# Designing a minibinder for an archaeal CheX-like domain protein

The target is a chemotaxis phosphatase CheX-like domain-containing protein from Archaea.

Target sequence: MDRDELRKWIIEAVDNVLSTSFFTIVEPIIDGSPQAIEPKSGPIFHAWVELTEAENAIKIDLFFTSPFLNKITLDFLGIEEGTKLSNQDLTDMAEEIANMVAGEMVGKLGEKWLISLPTSKMETETTIAEGEVVICLTDMEGDVFFIALS

Starting binder sequence: SAEQYLRQARKALDFLRRHGDMPARQIEKMFGKIWRSYNRYAGDADEDEADRRIRRAGEEAEGDPTDLAAVIRLAELIVEKFEQAAERERQ

A model of the two together, with the target as the first chain:
């Protein structure tokens, strides 16, 4: 699999999900490939999903800060700004976003690719594995989040 | 950078133009994002004529932030401002 094409496709998939369902405009940034992801306020919500076809496998990891995930979840649910959602609500949403992104990716990869159930965890410290493709995206308000592909 | 603000503003404008049937709640959310983006970039800088036009358009949209045409008009002016700013940064 061409890693440059895969990088392009995942950016498009995330952009489609966030713009369409979460009304969030995002853009990749060049300086955003940290070796570790720092929380802002509260934990990092880390969700992942695997895509498989025969012996081929792709893992998609999404890393959200609590404030960013809370903000976009309120937009998705139509809930009033300023509401603080529970960690369970945010965990559920992180997994749903991973599932939506995986669905977009299958559309690009082909119908034979299978999507795993999404998994998530809350983390106080996250280290990006050596050799993963890491993409940092920012929204119009300057909040950032990260995608890793492996 | 002004280039990053420009790309984001252009994407937002394109989104607004393509989704004329967007629910009122989403129009209001997009207005808020665009307005805050401009205010963050403009900061404390002295206002020029472009800024005054943006302020007037923003106040009109704020009066009815579900008026899609008003929000598009605001976004267009903001894109023009960011285009000027991005050009200045290249020089």
């Amino acid at each position: 699999m061409d890693r440059d094409e895969l990088r392009k496709w995942i950016i498009e998939a995330v952009d489609n999900v966030l713009s369409t369902s979460f009304f969030t405009i995002v853009e990749p940034i060049i300086d955003g490939s940290p070796q570790a992801i720092e929380p802002k306020s509260g934990p990092i919500f880390h969700a992942w999903v695997e895509l498989t076809e025969a012996e081929n496998a792709i893992k998609i990891d999404l890393f959200f800060t609590s404030p960013f995930l809370n903000k976009i979840t309120l937009d998705f649910l139509g809930i009033e700004e300023g509401t603080k959602l529970s960690n369970q609500d945010l965990t559920d949403m992180a997994e749903e976003i991973a599932n939506m992104v995986a669905g977009e990716m299958v559309g690009k990869l082909g119908e034979k690719w299978l999507i795993s159930l999404p998994t998530s965890k809350m983390e106080t410290e996250t280290t990006i594995a050596e050799g993963e493709v890491v993409i940092c995206l920012t929204d119009m308000e300057g909040d950032v989040f990260f995608i890793a592909l492996s | 950078s002004a280039e990053q603000y420009l790309r984001q503003a252009r994407k937002a404008l394109d989104f607004l133009r393509r989704h004329g049937d967007m629910p009122a709640r989403q129009i209001e959310k997009m207005f808020g994002k665009i307005w805050r983006s401009y205010n963050r970039y403009a900061g404390d800088a002295d206002e020029d004529e472009a800024d005054r036009r943006i302020r007037r358009a923003g106040e009109e949209a704020e009066g009815d932030p579900t008026d899609l045409a008003a929000v598009i008009r605001l976004a267009e002016l903001i894109v023009e401002k960011f285009e000027q700013a991005a050009e200045r940064e290249r020089q």

All structures here are computed, and every verdict on binding is a prediction drawn from them, not a measurement.

## Q4L+K29I

Q: Is the Q4L+K29I variant predicted to bind more strongly or more weakly than the starting design?

A: Much more strongly. In the binder's first helix, Gln4 lies against target Glu27, and Leu4 extends that contact to Thr138. In the second helix, Ile29 gives up lysine's salt bridge to target Asp75 but still rests against it and reaches Phe23. Binder Lys33 also gains a salt bridge to target Glu141, while binder Phe15 and Arg25 lose contacts. Added nonpolar packing may explain the gain, though neither substitution is tested alone. This variant becomes the working design.

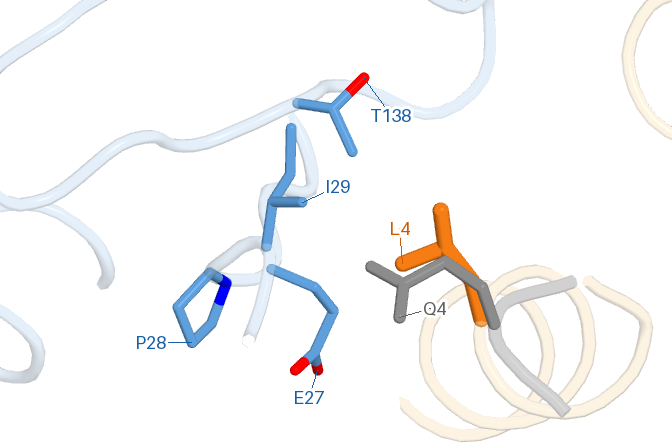
Q4L beside target Glu27, Pro28, Ile29 and Thr138, with the old side chain gray, the new one orange and target residues blue. The close-ups each come from a single predicted structure, whose polar contacts are dashed; the description keeps to bonds found in a majority of the models.

## Q8L+F15L

Q: Where does Q8L+F15L land in predicted binding relative to the working design?

A: Far above it. Gln8, in the first helix, hydrogen-bonds to the backbone of target Thr138 and Asp139. Leu8 trades those bonds for broader packing across Ile25, Val26, Glu27, Asp139 and Met140. Binder position 15 only grazes the target before and after. Leucine covering a partly nonpolar patch from position 8 is the likelier explanation, but the pair is judged together. Both substitutions are carried forward.

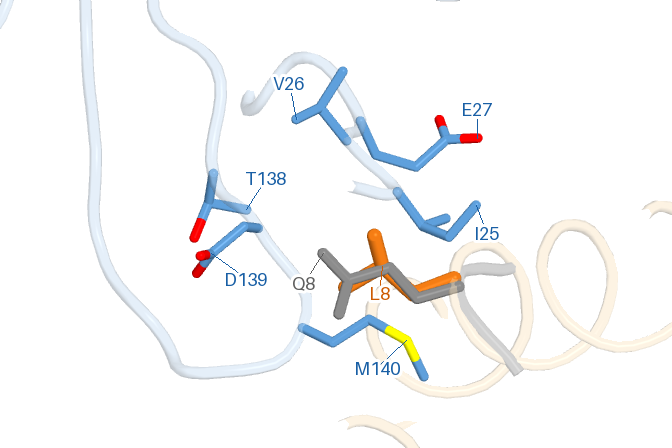
Q8L among target Ile25, Val26, Glu27, Thr138, Asp139 and Met140.

## L4F+L8Y+A12V+R25A

Q: Does L4F+L8Y+A12V+R25A strengthen predicted binding?

A: No, it weakens it greatly. The binder has no reliable placement, so new contacts cannot be read. Binder Leu4, Leu8 and Ala12 all fit against the target, the last two at Met140, and enlarging all three may overcrowd that face. Binder Arg25 has little contact to lose.

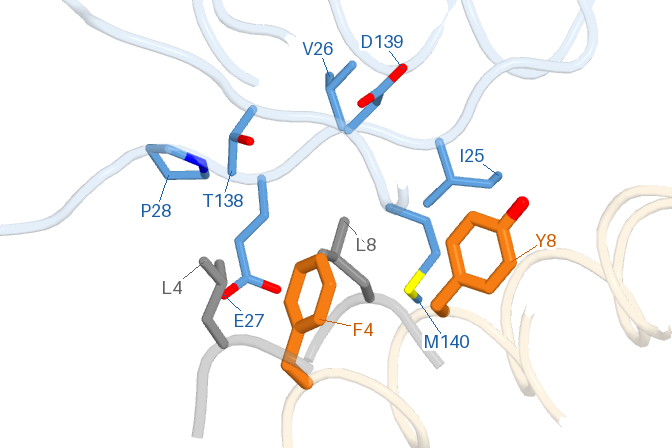
L8Y and L4F near target Ile25, Glu27, Thr138 and Met140.

## K11T+R25F

Q: Which word fits the K11T+R25F variant's predicted binding, stronger or weaker?

A: Weaker, by a wide margin. Lys11, in the binder's first helix, forms salt bridges with target Asp15 and Glu27, hydrogen-bonds to the Val26 backbone and lies along Ile25. Short, uncharged threonine retains only the Ile25 contact. Binder Phe25 finds target Phe23, but that apparently cannot repay the lost polar network.

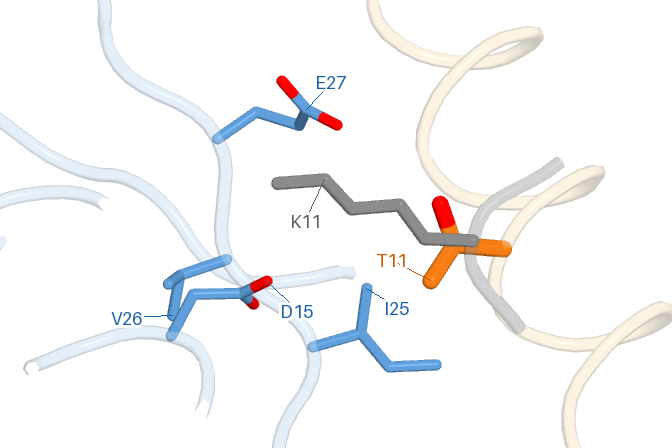
K11T beside target Asp15, Ile25, Val26 and Glu27.

## F31Y+W35I+G43A+Q84R

Q: Where does F31Y+W35I+G43A+Q84R stand against the working design in predicted binding?

A: Above it. Binder positions 31, 35 and 43 lie in the second helix and 84 in the fourth, and none has a lasting target contact before or after. The contacts therefore do not explain the gain. Alanine generally suits a helix better than glycine, so a steadier fold is one possibility. All four substitutions join the working design.

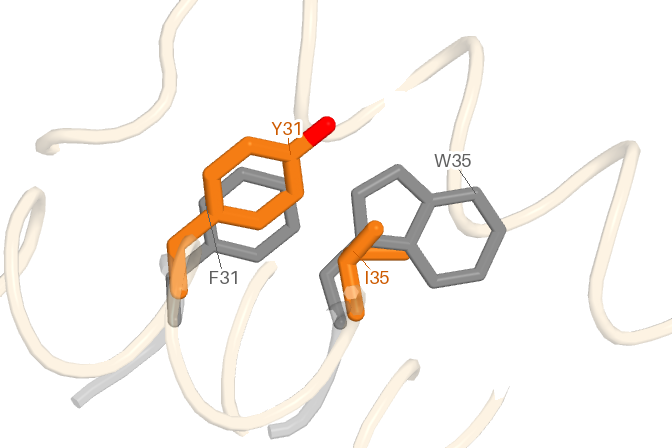
F31Y and W35I, with no target residue near enough to draw.

## A24P+N39Q

Q: Does A24P+N39Q improve the predicted binding?

A: No, it stays about the same. Both positions are in the binder's second helix and have no consistent target contact in either form. Proline is probably tolerated because position 24 lies at the start of the helix, where its backbone needs no amide hydrogen. The working design is unchanged.

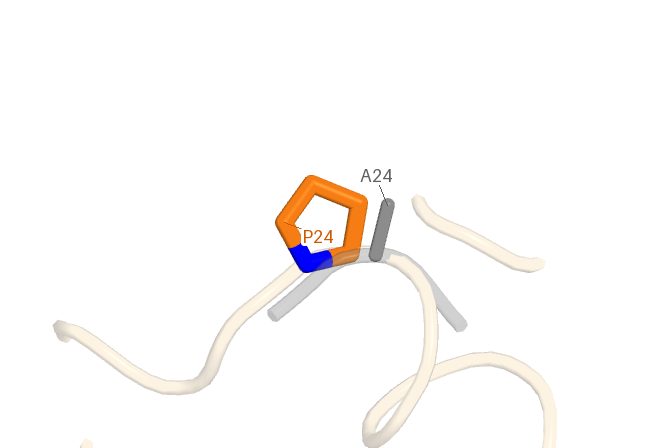
A24P, with no target residue within drawing range.

## K11I+K33R

Q: Is the K11I+K33R variant expected to bind more strongly or more weakly?

A: Far more weakly, and no dependable pose emerges. Isoleucine cannot supply the charge that binder Lys11 offers target Asp15 and Glu27. Arginine preserves the charge with which binder Lys33 pairs with target Asp75 and Glu141. That makes position 11 the stronger suspect, though both may contribute.

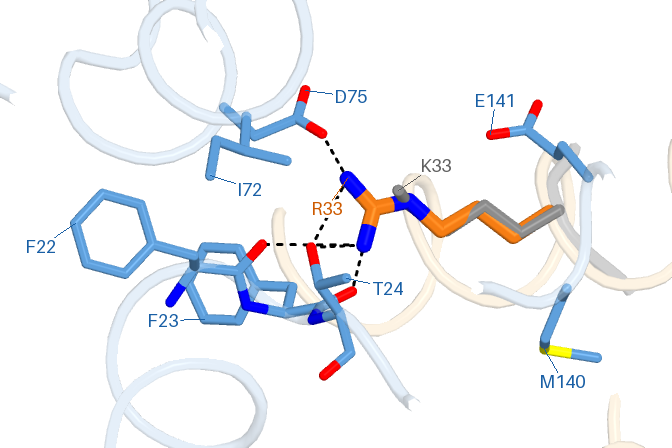
K33R near target Phe23, Thr24, Asp75 and Glu141.

## L8I+L15I

Q: Where does L8I+L15I fall in predicted binding relative to the working design?

A: Far below it. Binder Ile8 keeps target Glu27 and Met140 but loses Ile25, Val26 and Asp139, even though binder Ile15 now settles against Ile25. Isoleucine is as nonpolar as leucine but branches closer to the backbone. The shrunken footprint suggests that shape matters at position 8 as well as hydrophobicity.

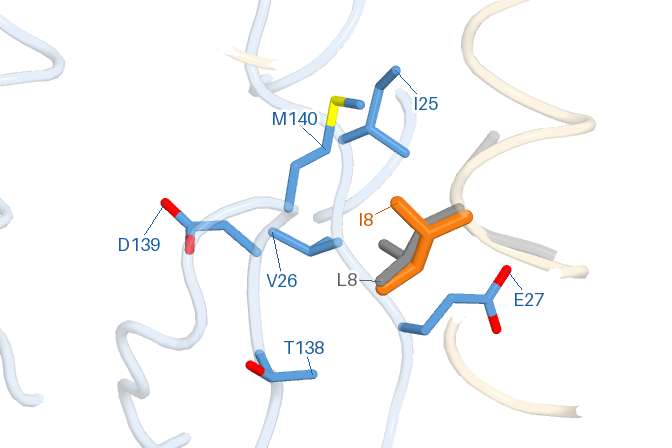
L8I among target Ile25, Val26, Glu27, Asp139 and Met140.

## L15W+K33W

Q: Does L15W+K33W strengthen the binder's predicted hold on the target?

A: No, the hold is much weaker, and the binder's position becomes uncertain. Tryptophan at binder position 33 removes the positive charge between target Asp75 and Glu141. At position 15, it puts a large ring where leucine only brushes target Ser19 and Ile25. Lost charge pairing, crowding or both could be responsible.

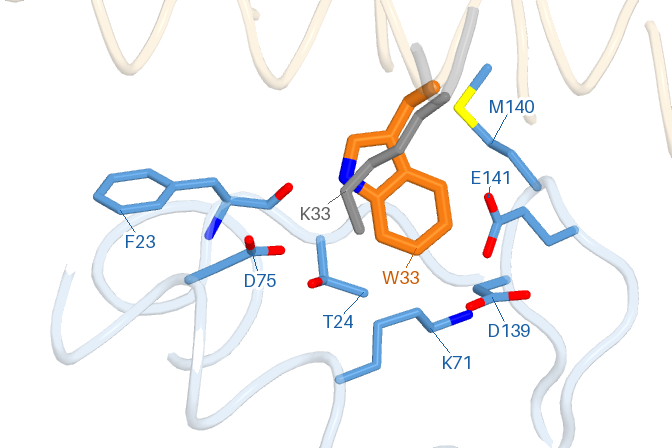
K33W near target Phe23, Asp75, Met140 and Glu141.

## R7L+K11L

Q: Stronger or weaker: which describes predicted binding for R7L+K11L?

A: Weaker, and greatly so. Binder Arg7 and Lys11, a helical turn apart, both form salt bridges with target Glu27. Leu7 hardly reaches it, while Leu11 lies against Ile25 and Glu27 without the salt bridges or backbone hydrogen bond. Binder Arg36 gains a salt bridge to target Glu81, which seems a poor exchange for leaving Asp15 and Glu27 without these partners.

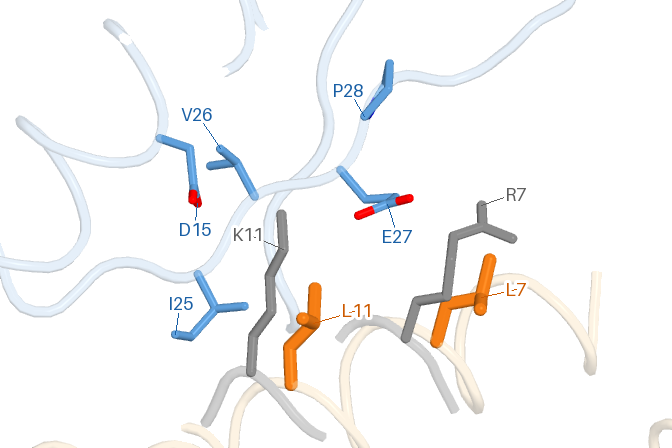
K11L and R7L beside target Asp15, Ile25, Val26 and Glu27.

## K11L+R25Q

Q: How does K11L+R25Q compare with the working design in predicted binding?

A: It lands far below. Binder Leu11 touches only target Ile25. Binder Gln25 replaces arginine's glancing contacts with a hydrogen bond to the backbone of target Gly78. Arg7 is intact this time, which suggests that it cannot stand in for Lys11.

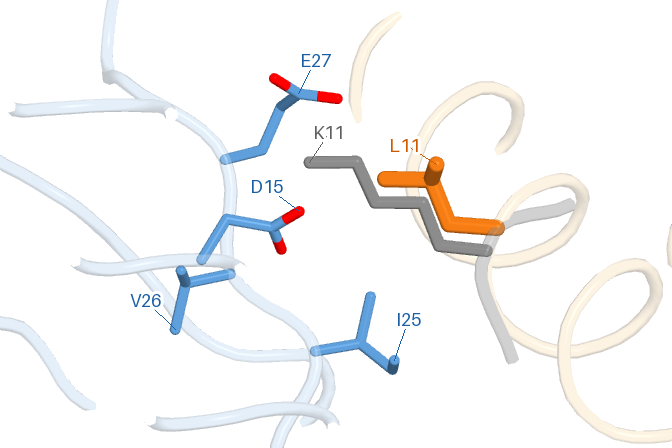
K11L beside target Asp15, Ile25, Val26 and Glu27.

## R7A+R25V

Q: Does R7A+R25V strengthen binding in the prediction?

A: No, binding is about equal. Binder Ala7 still touches target Glu27 but has no salt bridge, and binder Val25 loses arginine's faint contact with the target loop around Gly78. Both arginines therefore look dispensable, which points to Lys11 as the main loss in the variants that replace it alongside either one. The working design stays as it is.

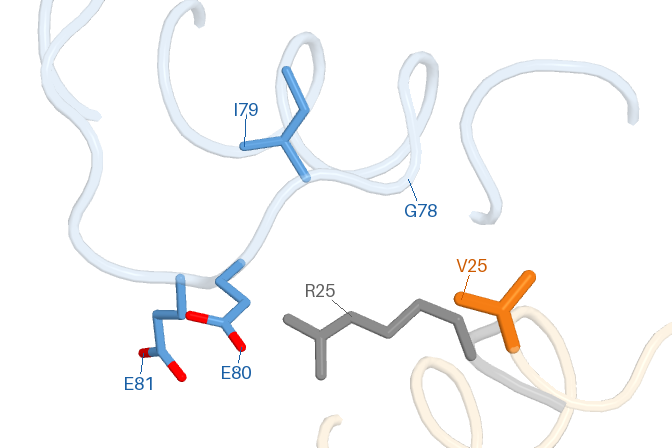
R25V near target Gly78, Ile79, Glu80 and Glu81.

## L4A+A9P+Q26R+I29M

Q: Is predicted binding stronger or weaker for L4A+A9P+Q26R+I29M?

A: Much weaker, with no trustworthy pose. Binder Ala4 is probably too short to cover target Glu27, Ile29 and Thr138, and proline at position 9 may disrupt the first helix right beside Leu8. The other substitutions alter binder Gln26, which lies on target Phe23, and binder Ile29, which lies on target Asp75. Their effects cannot be separated.

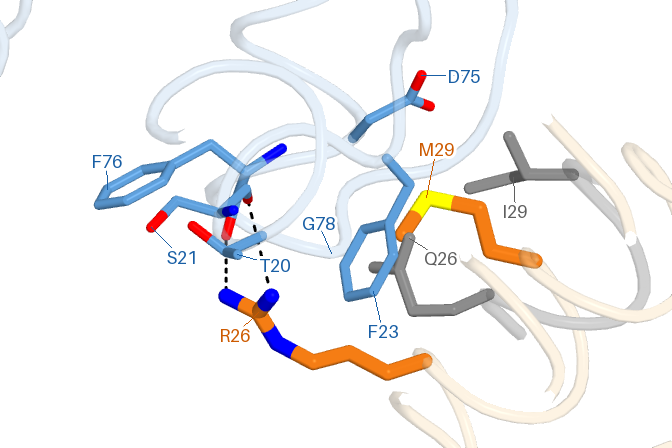
Q26R and I29M near target Ser21, Phe23, Asp75 and Phe76.

## R7Y+L8G+K11F+R36F

Q: Where does R7Y+L8G+K11F+R36F land relative to the working design in predicted binding?

A: Far below it, and the binder adopts a different pose. Binder Tyr7 now hydrogen-bonds to target Glu95 and touches Pro118, while binder Phe11 meets target Phe76, Asp92, Met93 and Glu96. Binder Gly8 and Phe36 make no lasting contact. Removing the Leu8 packing, the Lys11 network and Arg36's salt bridge to target Glu141 probably leaves too little to hold the original site.

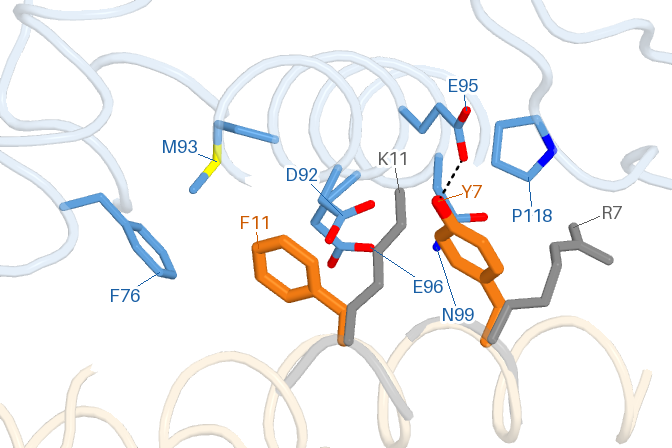
K11F and R7Y near target Phe76, Asp92, Met93, Glu95, Glu96 and Pro118, with the old binder laid onto the new pose.

## L4Y+I29A

Q: Does L4Y+I29A make predicted binding stronger?

A: No, it gets weaker. Binder Tyr4 hydrogen-bonds to target Thr138 but loses leucine's contact with target Ile29, and binder Ala29 scarcely reaches target Asp75. Despite some new contacts elsewhere, binder Leu8 loses target Asp139 and binder Lys33 loses its salt bridge to Glu141. The added hydrogen bond seems not to offset a poorer fit.

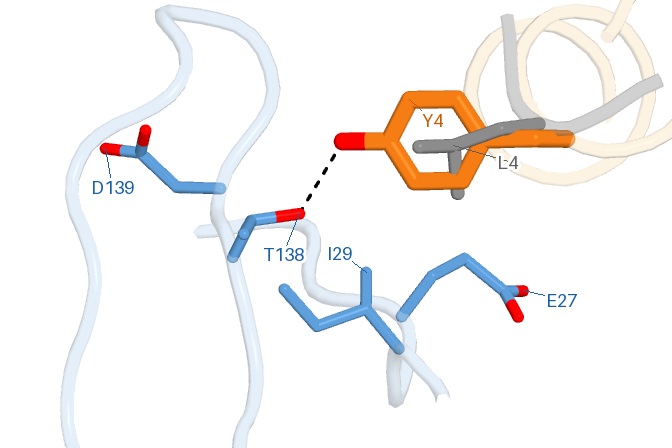
L4Y beside target Glu27, Ile29, Thr138 and Asp139.

## Q26N+K33R

Q: Should the Q26N+K33R variant be called stronger or weaker in predicted binding?

A: Weaker. Binder Asn26 still rests on target Phe23. Binder Arg33 keeps the salt bridges to target Asp75 and Glu141 and adds hydrogen bonds to Thr24 and the Phe23 backbone. These contacts do not account for the decline, and neither substitution can be singled out.

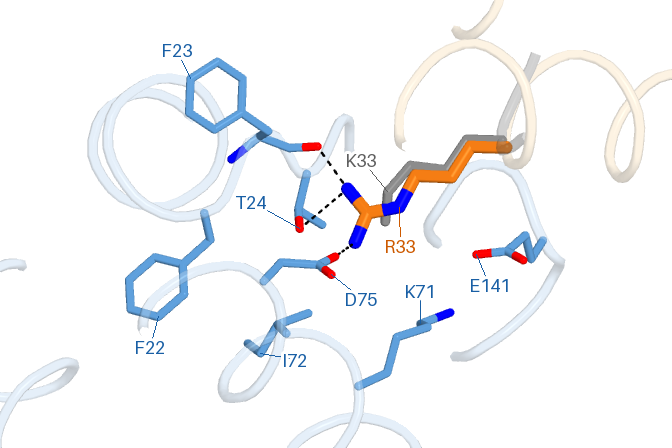
K33R among target Phe23, Thr24, Asp75 and Glu141.

## M22L+I29W

Q: Where does M22L+I29W sit in predicted binding relative to the working design?

A: Below it. Leu22, in a binder loop, reaches target Phe23 where methionine has no regular contact. Binder Trp29 keeps target Asp75 and adds Glu81, and binder Arg25 gains a salt bridge to Asp75. A bulky ring may sit poorly between acidic side chains, but the contacts give no clear reason for the loss.

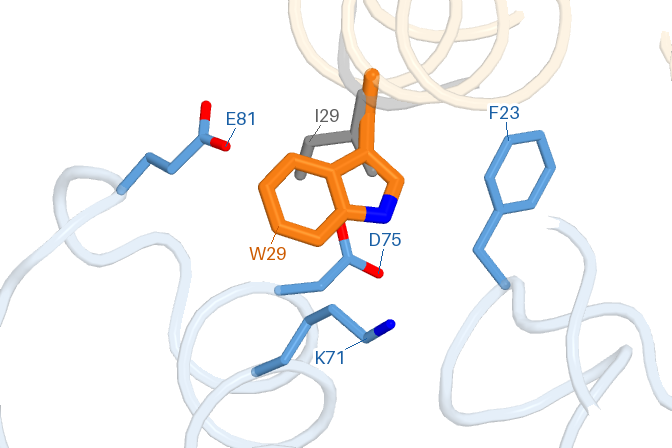
I29W near target Phe23, Lys71, Asp75 and Glu81.

## What this target wants from a binder

The best design carries Q4L+Q8L+F15L+K29I+F31Y+W35I+G43A+Q84R. Its interface is modelled with confidence, and its predicted binding is far stronger than that of the starting design.

Final sequence: SAELYLRLARKALDLLRRHGDMPARQIEIMYGKIIRSYNRYAADADEDEADRRIRRAGEEAEGDPTDLAAVIRLAELIVEKFERAAERERQ

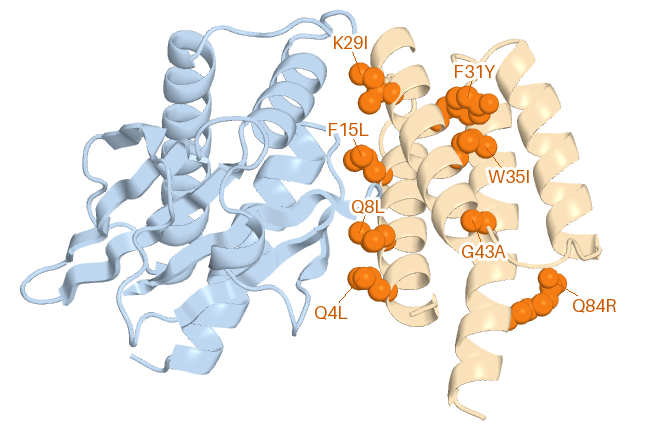
The whole final complex, with the target pale blue, the binder pale orange and side chains that differ from the start as orange spheres.

On the binder's first helix, the predictions favor leucine at position 4, against target Glu27, Ile29 and Thr138, and at position 8, spanning the patch from Ile25 to Met140. Small Ala12 sits beside Met140. The clearest preference is for Lys11, whose long, positively charged side chain links target Asp15, Glu27 and the Val26 backbone. Every variant that replaces it fares far worse.

On the second helix, they favor keeping Gln26 and Met30 against target Phe23, a medium-sized nonpolar Ile29 against Asp75, and Ser37 against Met140. Lys33 supplies positive charge to target Asp75 and Glu141, with Arg36 and Arg40 also meeting Glu141. Binder positions 7 and 25 appear more forgiving.

The predictions argue against uncharged residues at binder position 11, isoleucine or glycine at 8, aromatic rings at 4, 8, 29 or 33, and proline within the first helix. These substitutions all come in combinations, so each warning is an inference. Extra contacts alone do not ensure better predicted binding, and side chains that fit the surface and match its acidic groups are the better guide.